# Nanobody mutations against tissue alpha-L-fucosidase

Target, tissue alpha-L-fucosidase: MMPDLAFLAEFHCVCSLQELVQTVSLGGNYLLNIGPTKDGLIVPIFQERLLALGKWLSINGEAIYASKPWRVQWEKNTTSVWYTSKGSAVYAIFLHWPENGVLNLESPITTSTTKILMLGIQGDLKWSTDPDKGLLISLPQLPPSAVPAEFAWTIKLTGVK

Starting nanobody, numbered sequentially like the target: EVQLVESGGGLVRAGGSLRLSCAASLRSDDLPITRAGWFRQDPGKEREFVAAILWDGGRTSYPDSVKGRFTISKDNARNAVYLQMNNLKPEDTAVYYCAVKVLDRGRALFPLYWGQGTQVTVSS

In silico complex, binder last:
Amino acid sequence: MMPDLAFLAEFHCVCSLQELVQTVSLGGNYLLNIGPTKDGLIVPIFQERLLALGKWLSINGEAIYASKPWRVQWEKNTTSVWYTSKGSAVYAIFLHWPENGVLNLESPITTSTTKILMLGIQGDLKWSTDPDKGLLISLPQLPPSAVPAEFAWTIKLTGVK
Amino acid sequence: EVQLVESGGGLVRAGGSLRLSCAASLRSDDLPITRAGWFRQDPGKEREFVAAILWDGGRTSYPDSVKGRFTISKDNARNAVYLQMNNLKPEDTAVYYCAVKVLDRGRALFPLYWGQGTQVTVSS
């Protein structure tokens, strides 16, 4: 008897973007456990999730492939922000678009050479610092199209500590 | 480690309602819940998915057999998961299990924990 497919899809989510981001930020290896059923079938929900993950990686893979944990792995006071690093670049991957369009990051320390951009969008993002809140990044306006329920966006920071 | 305590089961007549509760006891802030759900099983049958909720964002999911009758919800402050079951039918009779998946930040893993189950019996 096959395992409950809904259990596999909802709880043993091998293609979860959130789990990928969290695992890599913590320095773990994200293992894709996509076993066919005993009848040799790959369930459609896993195929759909694999394709969606691939599309996300085509834009955001810079923050994932060959990355390392940063000195801070997640933000404690800003919900669902996870960090990776590569060379001198720091990537902040956020899972919730802030309602006011301003991403608040307490951990990066800016310098005179700080540059901030969003992967997949041309142009630098405007930013400022606040003594109490830290780094405030003005995000681009969200597109009107539907956003998947489980999604992520990547900020690339250079010239930060 | 995570422990789950289920309650709210019992005997109810067809058309009635029950509310199941599941309280998760977590050791630390390093084990946040990432998703939760309810499953059910009759003796001699395979376990059946009933409802799921993503902890972040709150997206819910239901099979057609319970959609519109059952509602999953959560309480972040209490680390609790609920299942409101309305318009119950005899075929809803089963042992109901709460399940949670957590992020173990220290191990970079997503372990899954199950409750012991609570019996729901719907009489015609």

All structures and effects on binding described here were computed, not measured.

## Round 1: Gln56 and Phe61

With glutamine in place of Asp56 and phenylalanine in place of Ser61, the nanobody was predicted to bind worse than the starting baseline. In CDR2, Asp56 had hydrogen-bonded to the target's Ser80 and His96, while Ser61 had grazed its Glu10. The variant could not be placed reliably, leaving the cause unresolved.

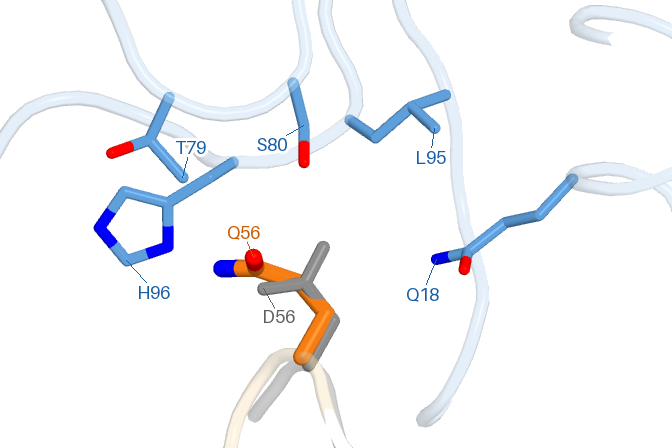
Glutamine (orange) in place of Asp56 (gray), near the target's Ser80 and His96 (blue). These views use one predicted model apiece and draw its polar contacts as dashes; a bond that most other predictions lack is treated as absent in the text.

## Round 2: Tyr37 and Asn110

Tyrosine in place of Gly37 and asparagine in place of Phe110 also gave worse predicted binding. Gly37 in CDR1 had brushed the target's Phe11, and Phe110 in CDR3 had rested against its Glu19. No dependable model emerged, but crowding at 37 or lost packing at 110 could have contributed.

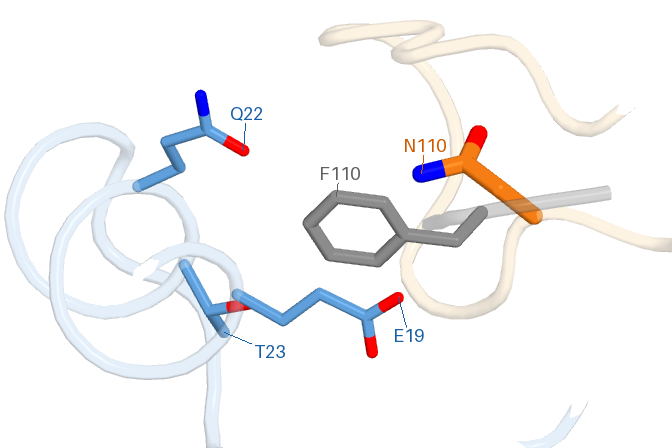
Asparagine in place of Phe110, overlaid on the earlier pose, near target Glu19.

## Round 3: Met32 and Ile108

Carrying methionine in place of Pro32 and isoleucine in place of Ala108, the nanobody was predicted to bind better and became the baseline. Pro32 in CDR1 had lacked a consistent partner, whereas methionine reached the target's Trp82. In CDR3, isoleucine kept alanine's contact with target Leu26 and added Thr23 and Gly28. Together, the larger nonpolar side chains probably buried enough surface to offset the loss of Asp56's hydrogen bond to target His96.

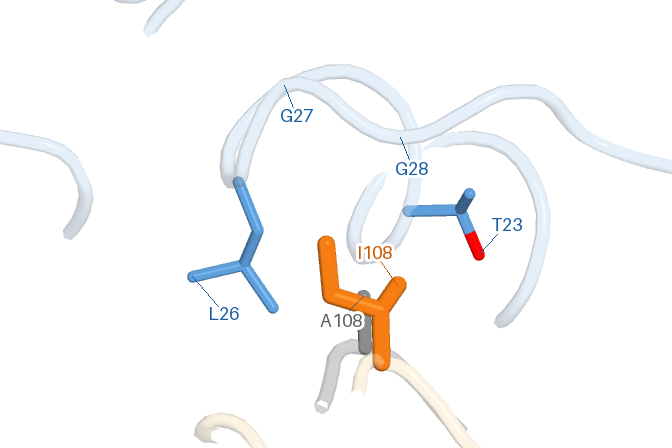
Isoleucine in place of Ala108, near target Thr23, Leu26 and Gly28.

## Round 4: Asp37 and Gly99

Predicted binding was far worse with aspartate in place of Gly37 and glycine in place of Ala99. Both original residues, the latter in CDR3, had lightly touched the target's Phe11. The new arrangement was uncertain, although burying a charge beside that ring could have been costly.

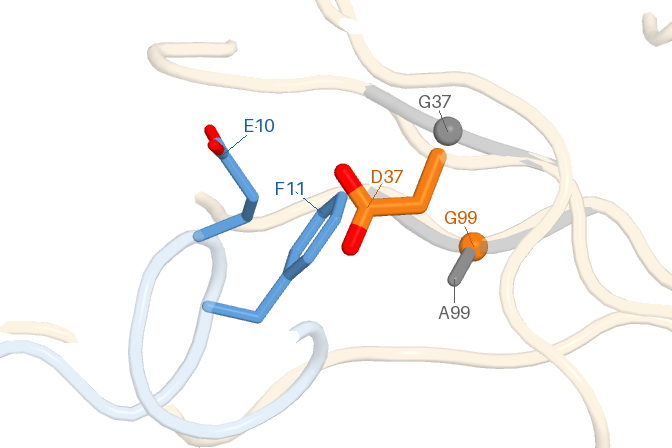
Aspartate and glycine in place of Gly37 and Ala99, overlaid on the earlier pose, near target Glu10 and Phe11.

## Round 5: Phe54, Pro103 and His110

Phenylalanine in place of Leu54, proline in place of Leu103 and histidine in place of Phe110 were together predicted to bind far worse. Leu54 in CDR2 had skimmed the target's Glu150, while Leu103 in CDR3 had nestled against its Gln22, Leu26 and Trp82. Proline might have shortened that reach and constrained the loop, but no reliable structure separated the three effects.

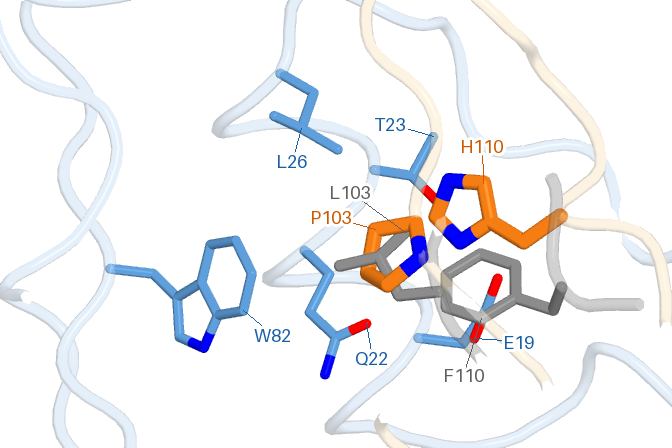
Histidine and proline in place of Phe110 and Leu103, near target Glu19, Leu26 and Trp82.

## Round 6: Ile35 and Ile112

The variant with isoleucine in place of both Arg35 and Leu112 was predicted to bind worse. Arg35 in CDR1 had hydrogen-bonded to the backbone of target Glu10 and formed a salt bridge with Glu150, neither of which an isoleucine side chain can do. Leu112 in CDR3 had lain against target Phe7 and Phe11. The polar losses were a plausible cause, though the variant's position was unresolved.

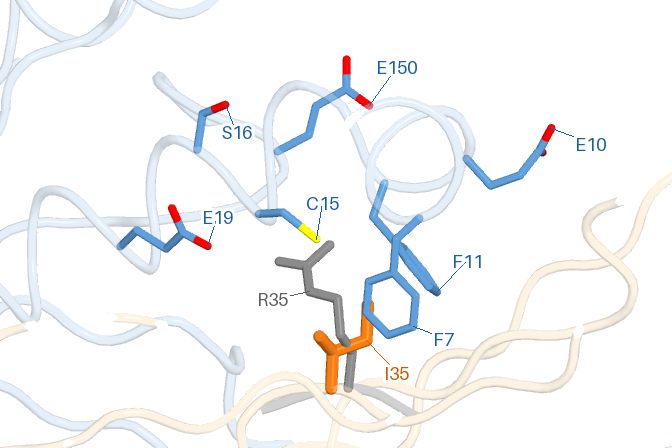
Isoleucine in place of Arg35, near target Glu10, Phe11 and Glu150.

## Round 7: Leu105 and Ser110

Leucine in place of Arg105, with serine in place of Phe110, made predicted binding far worse. Arg105 in CDR3 had lain along the target's Leu26 and Trp74. Both replacements were shorter and may have covered less surface, but the new contacts could not be established.

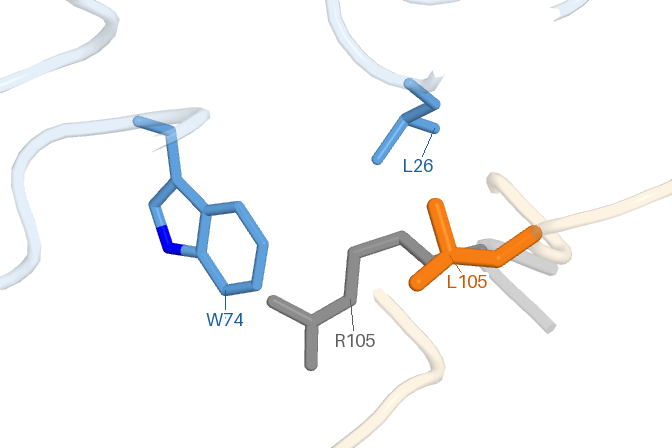
Leucine in place of Arg105, overlaid on the earlier pose, near target Leu26 and Trp74.

## Round 8: Tyr101 and Ile103

With tyrosine in place of Lys101 and isoleucine in place of Leu103, the design was predicted to bind far worse. Lys101 in CDR3 had paired with the target's Glu19 and engaged Phe11 through packing and a backbone hydrogen bond. No trustworthy model resulted, but tyrosine could not retain the salt bridge, and isoleucine's earlier branching may have fitted poorly.

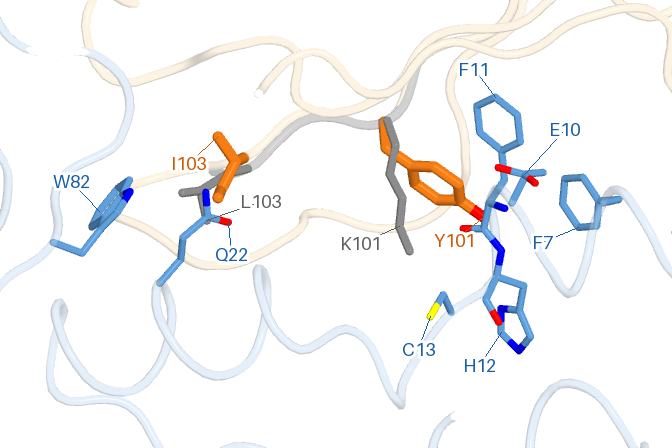
Tyrosine and isoleucine in place of Lys101 and Leu103, overlaid on the earlier pose, near target Phe11 and Trp82.

## Round 9: Phe56 and Ala108

Phenylalanine in place of Asp56 and alanine in place of Ile108 yielded far worse predicted binding. The pair removed the carboxylate that bonded to target Ser80 and the bulk that reached target Thr23 and Gly28. Without a credible placement, neither loss could be singled out.

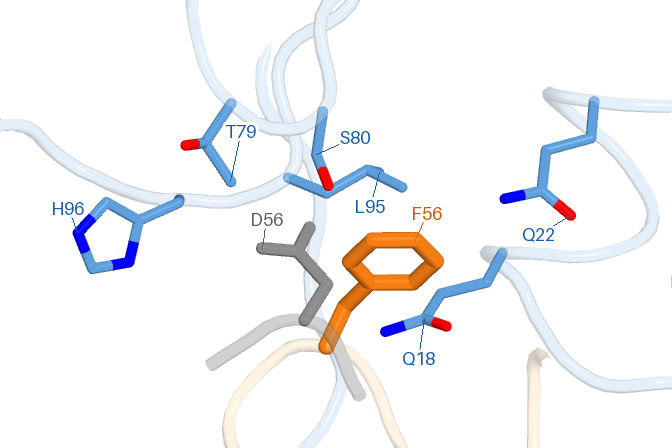
Phenylalanine in place of Asp56, near target Gln18, Ser80 and Leu95.

## Round 10: Val54, Gly56 and Ser110

The nanobody was predicted to bind far worse with valine in place of Leu54, glycine in place of Asp56 and serine in place of Phe110. These positions had faced the target's Glu150, Ser80 and Glu19, respectively. Shrinking all three plausibly thinned the interface, though its geometry remained uncertain.

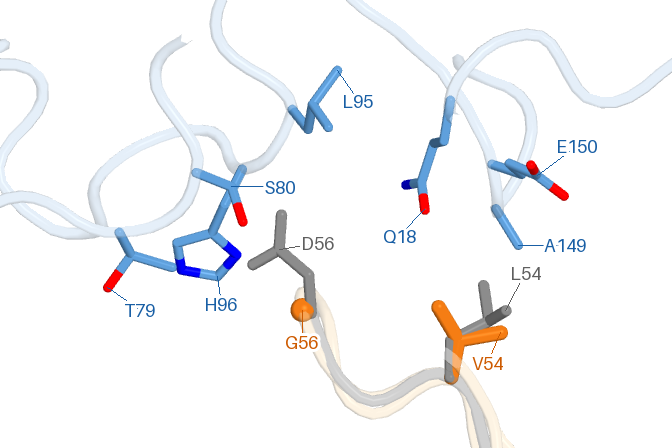
Glycine and valine in place of Asp56 and Leu54, overlaid on the earlier pose, near target Ser80 and Glu150.

## Round 11: Phe56 and Gly99

Phenylalanine in place of Asp56, now with glycine in place of Ala99, was predicted to bind far better, and both entered the baseline. Phe56 gave up the hydrogen bond to target Ser80 but settled against Ser80 and Leu95, with a backbone hydrogen bond to Gln18. Gly99, like alanine, only grazed target Phe11. The nanobody's framework Trp114 gained contact with Phe11 as Arg35 lost it, and Ile108 left target Gly28.

Burial of the new ring was a likely benefit. Yet each mutation had failed with another partner, suggesting either that Asp37 and Ala108 had been harmful or that Phe56 and Gly99 worked jointly.

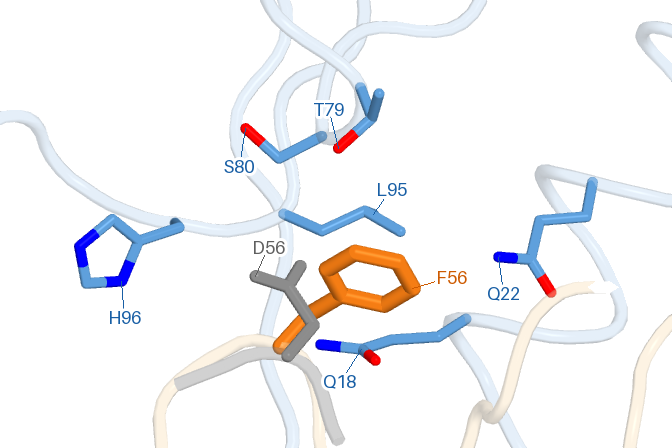
Phenylalanine in place of Asp56, near target Gln18, Ser80 and Leu95.

## Round 12: Val54 and Leu110

Valine in place of Leu54 and leucine in place of Phe110 were predicted to bind far worse. In the new baseline, Leu54 had met the target's Gln18 and Glu150, and Phe110 its Glu19 and Gln22. The variant had no convincing placement, but the result suggested that size and shape mattered beyond nonpolar character.

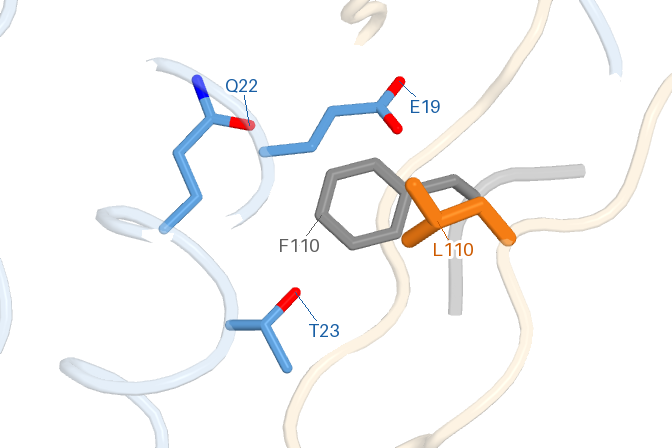
Leucine in place of Phe110, near target Glu19 and Gln22.

## Round 13: Pro52 and Lys105

Predicted binding became far worse with proline in place of Ala52 and lysine in place of Arg105. Ala52 in CDR2 had contacted target Glu10 and Phe11, while Arg105 had spanned target Leu26, Trp74 and Trp82. The variant's pose was unreliable, and the old contacts did not explain so large a decline.

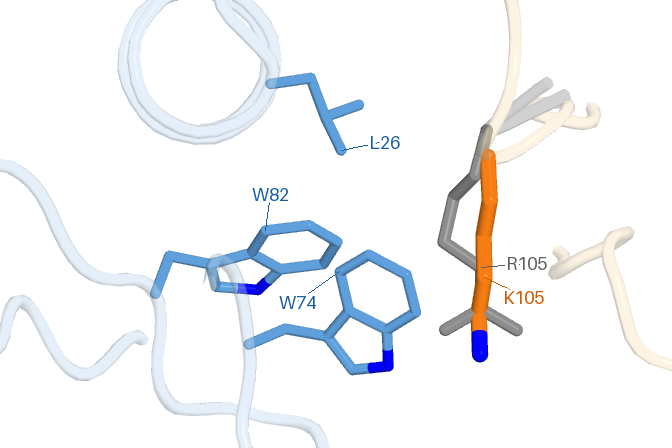
Lysine in place of Arg105, overlaid on the earlier pose, near target Leu26, Trp74 and Trp82.

## Round 14: Gln54, Asp56 and Phe112

A design with glutamine in place of Leu54, aspartate in place of Phe56 and phenylalanine in place of Leu112 was predicted to bind far worse. Gln54 lost target Glu150 and only brushed Gln18. Asp56 bonded to target Ser80 and touched Thr79, but relinquished Leu95 and Gln18. Phe112 kept leucine's contacts with target Phe11 and His12, and Ile108 regained Gly28. The nanobody's Trp114, however, lost both Phe7 and Phe11 of the target, possibly displaced by the larger residue at 112.

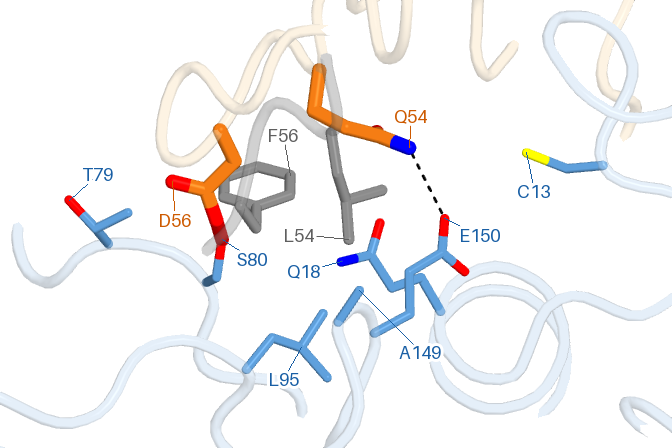
Aspartate and glutamine in place of Phe56 and Leu54, near target Gln18, Ser80 and Leu95.

## Round 15: Trp56, Gly61 and Tyr110

With tryptophan in place of Phe56, glycine in place of Ser61 and tyrosine in place of Phe110, binding was predicted to be far worse. Ser61 had made only a marginal contact with target Glu10. The enlarged aromatics may have fitted poorly beside the target's Leu95 and Glu19, though no dependable structure showed this.

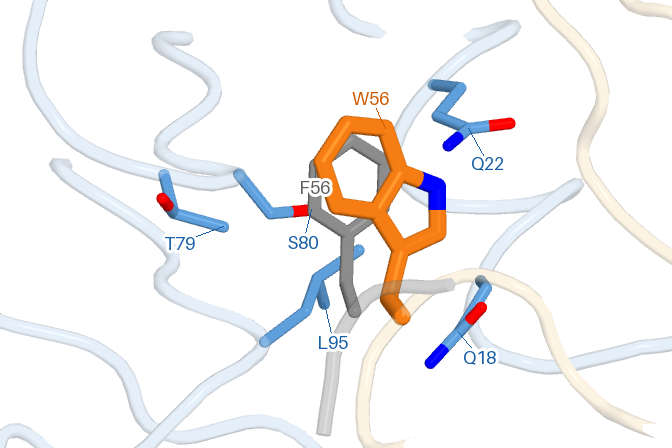
Tryptophan in place of Phe56, near target Gln18, Ser80 and Leu95.

## Round 16: Pro52, Lys105 and Ala112

Proline in place of Ala52, lysine in place of Arg105 and alanine in place of Leu112 were predicted to bind better, and all were retained. On the target, Pro52 kept Glu10 but lost Phe11, Lys105 kept Leu26 and Trp74 but lost Trp82, and Ala112 left His12 and merely grazed Phe11. The nanobody's Met32 gained target Trp74, and Arg35 added a salt bridge to target Glu10 while approaching the like-charged Arg49.

Only Ala112 distinguished this design from round 13, so it accounted for the reversal in that background. A smaller side chain perhaps let the nanobody settle differently, since its own contacts diminished.

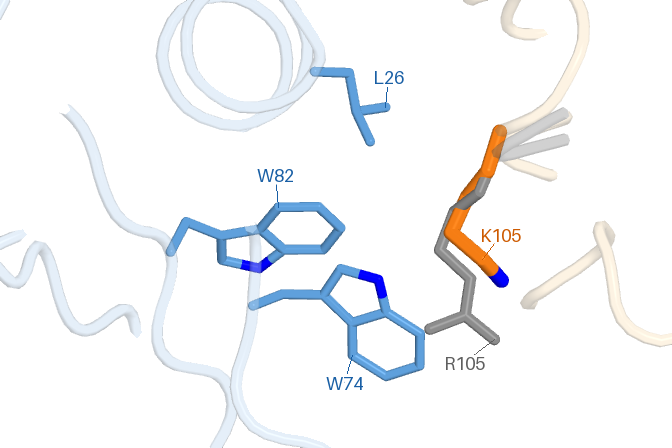
Lysine in place of Arg105, near target Leu26, Trp74 and Trp82.

## The resulting design

The best design combined Met32, Pro52, Phe56, Gly99, Lys105, Ile108 and Ala112. It was predicted to bind far better than the start, with moderate confidence in the modelled interface.

Its sequence: EVQLVESGGGLVRAGGSLRLSCAASLRSDDLMITRAGWFRQDPGKEREFVAPILWFGGRTSYPDSVKGRFTISKDNARNAVYLQMNNLKPEDTAVYYCGVKVLDKGRILFPAYWGQGTQVTVSS

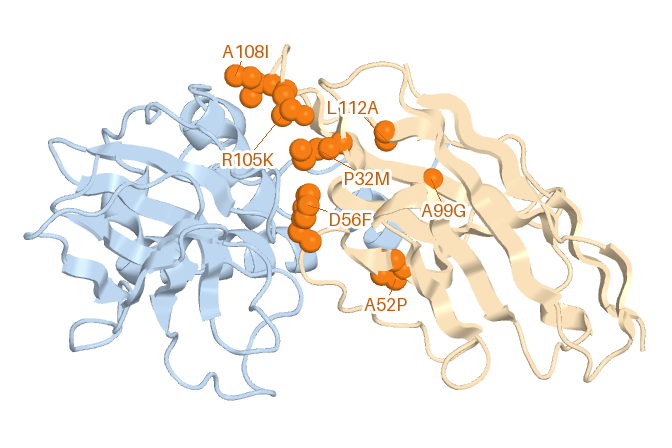
The whole complex, with the target pale blue, the nanobody pale orange and mutated side chains as orange spheres.

## What the target wants from a binder

The predictions favored broad nonpolar coverage. The nanobody's framework Phe39, Phe49 and Trp114 together covered the target's Phe7 and Phe11. Met32, Leu103, Ile108 and the long chain of Lys105 covered the patch around target Leu26, Trp74 and Trp82, while Phe56 suited target Ser80 and Leu95. Positive charges at 35 and 101 complemented the target's Glu10, Glu150 and Glu19.

Because mutations were always combined, the cautions are tentative. The predictions favored keeping those charges, along with Leu54 and Phe110, whose replacements appeared only in poorer designs. They argued against bulk or charge at 37 and, alongside Pro52 and Lys105, preferred alanine to leucine at 112.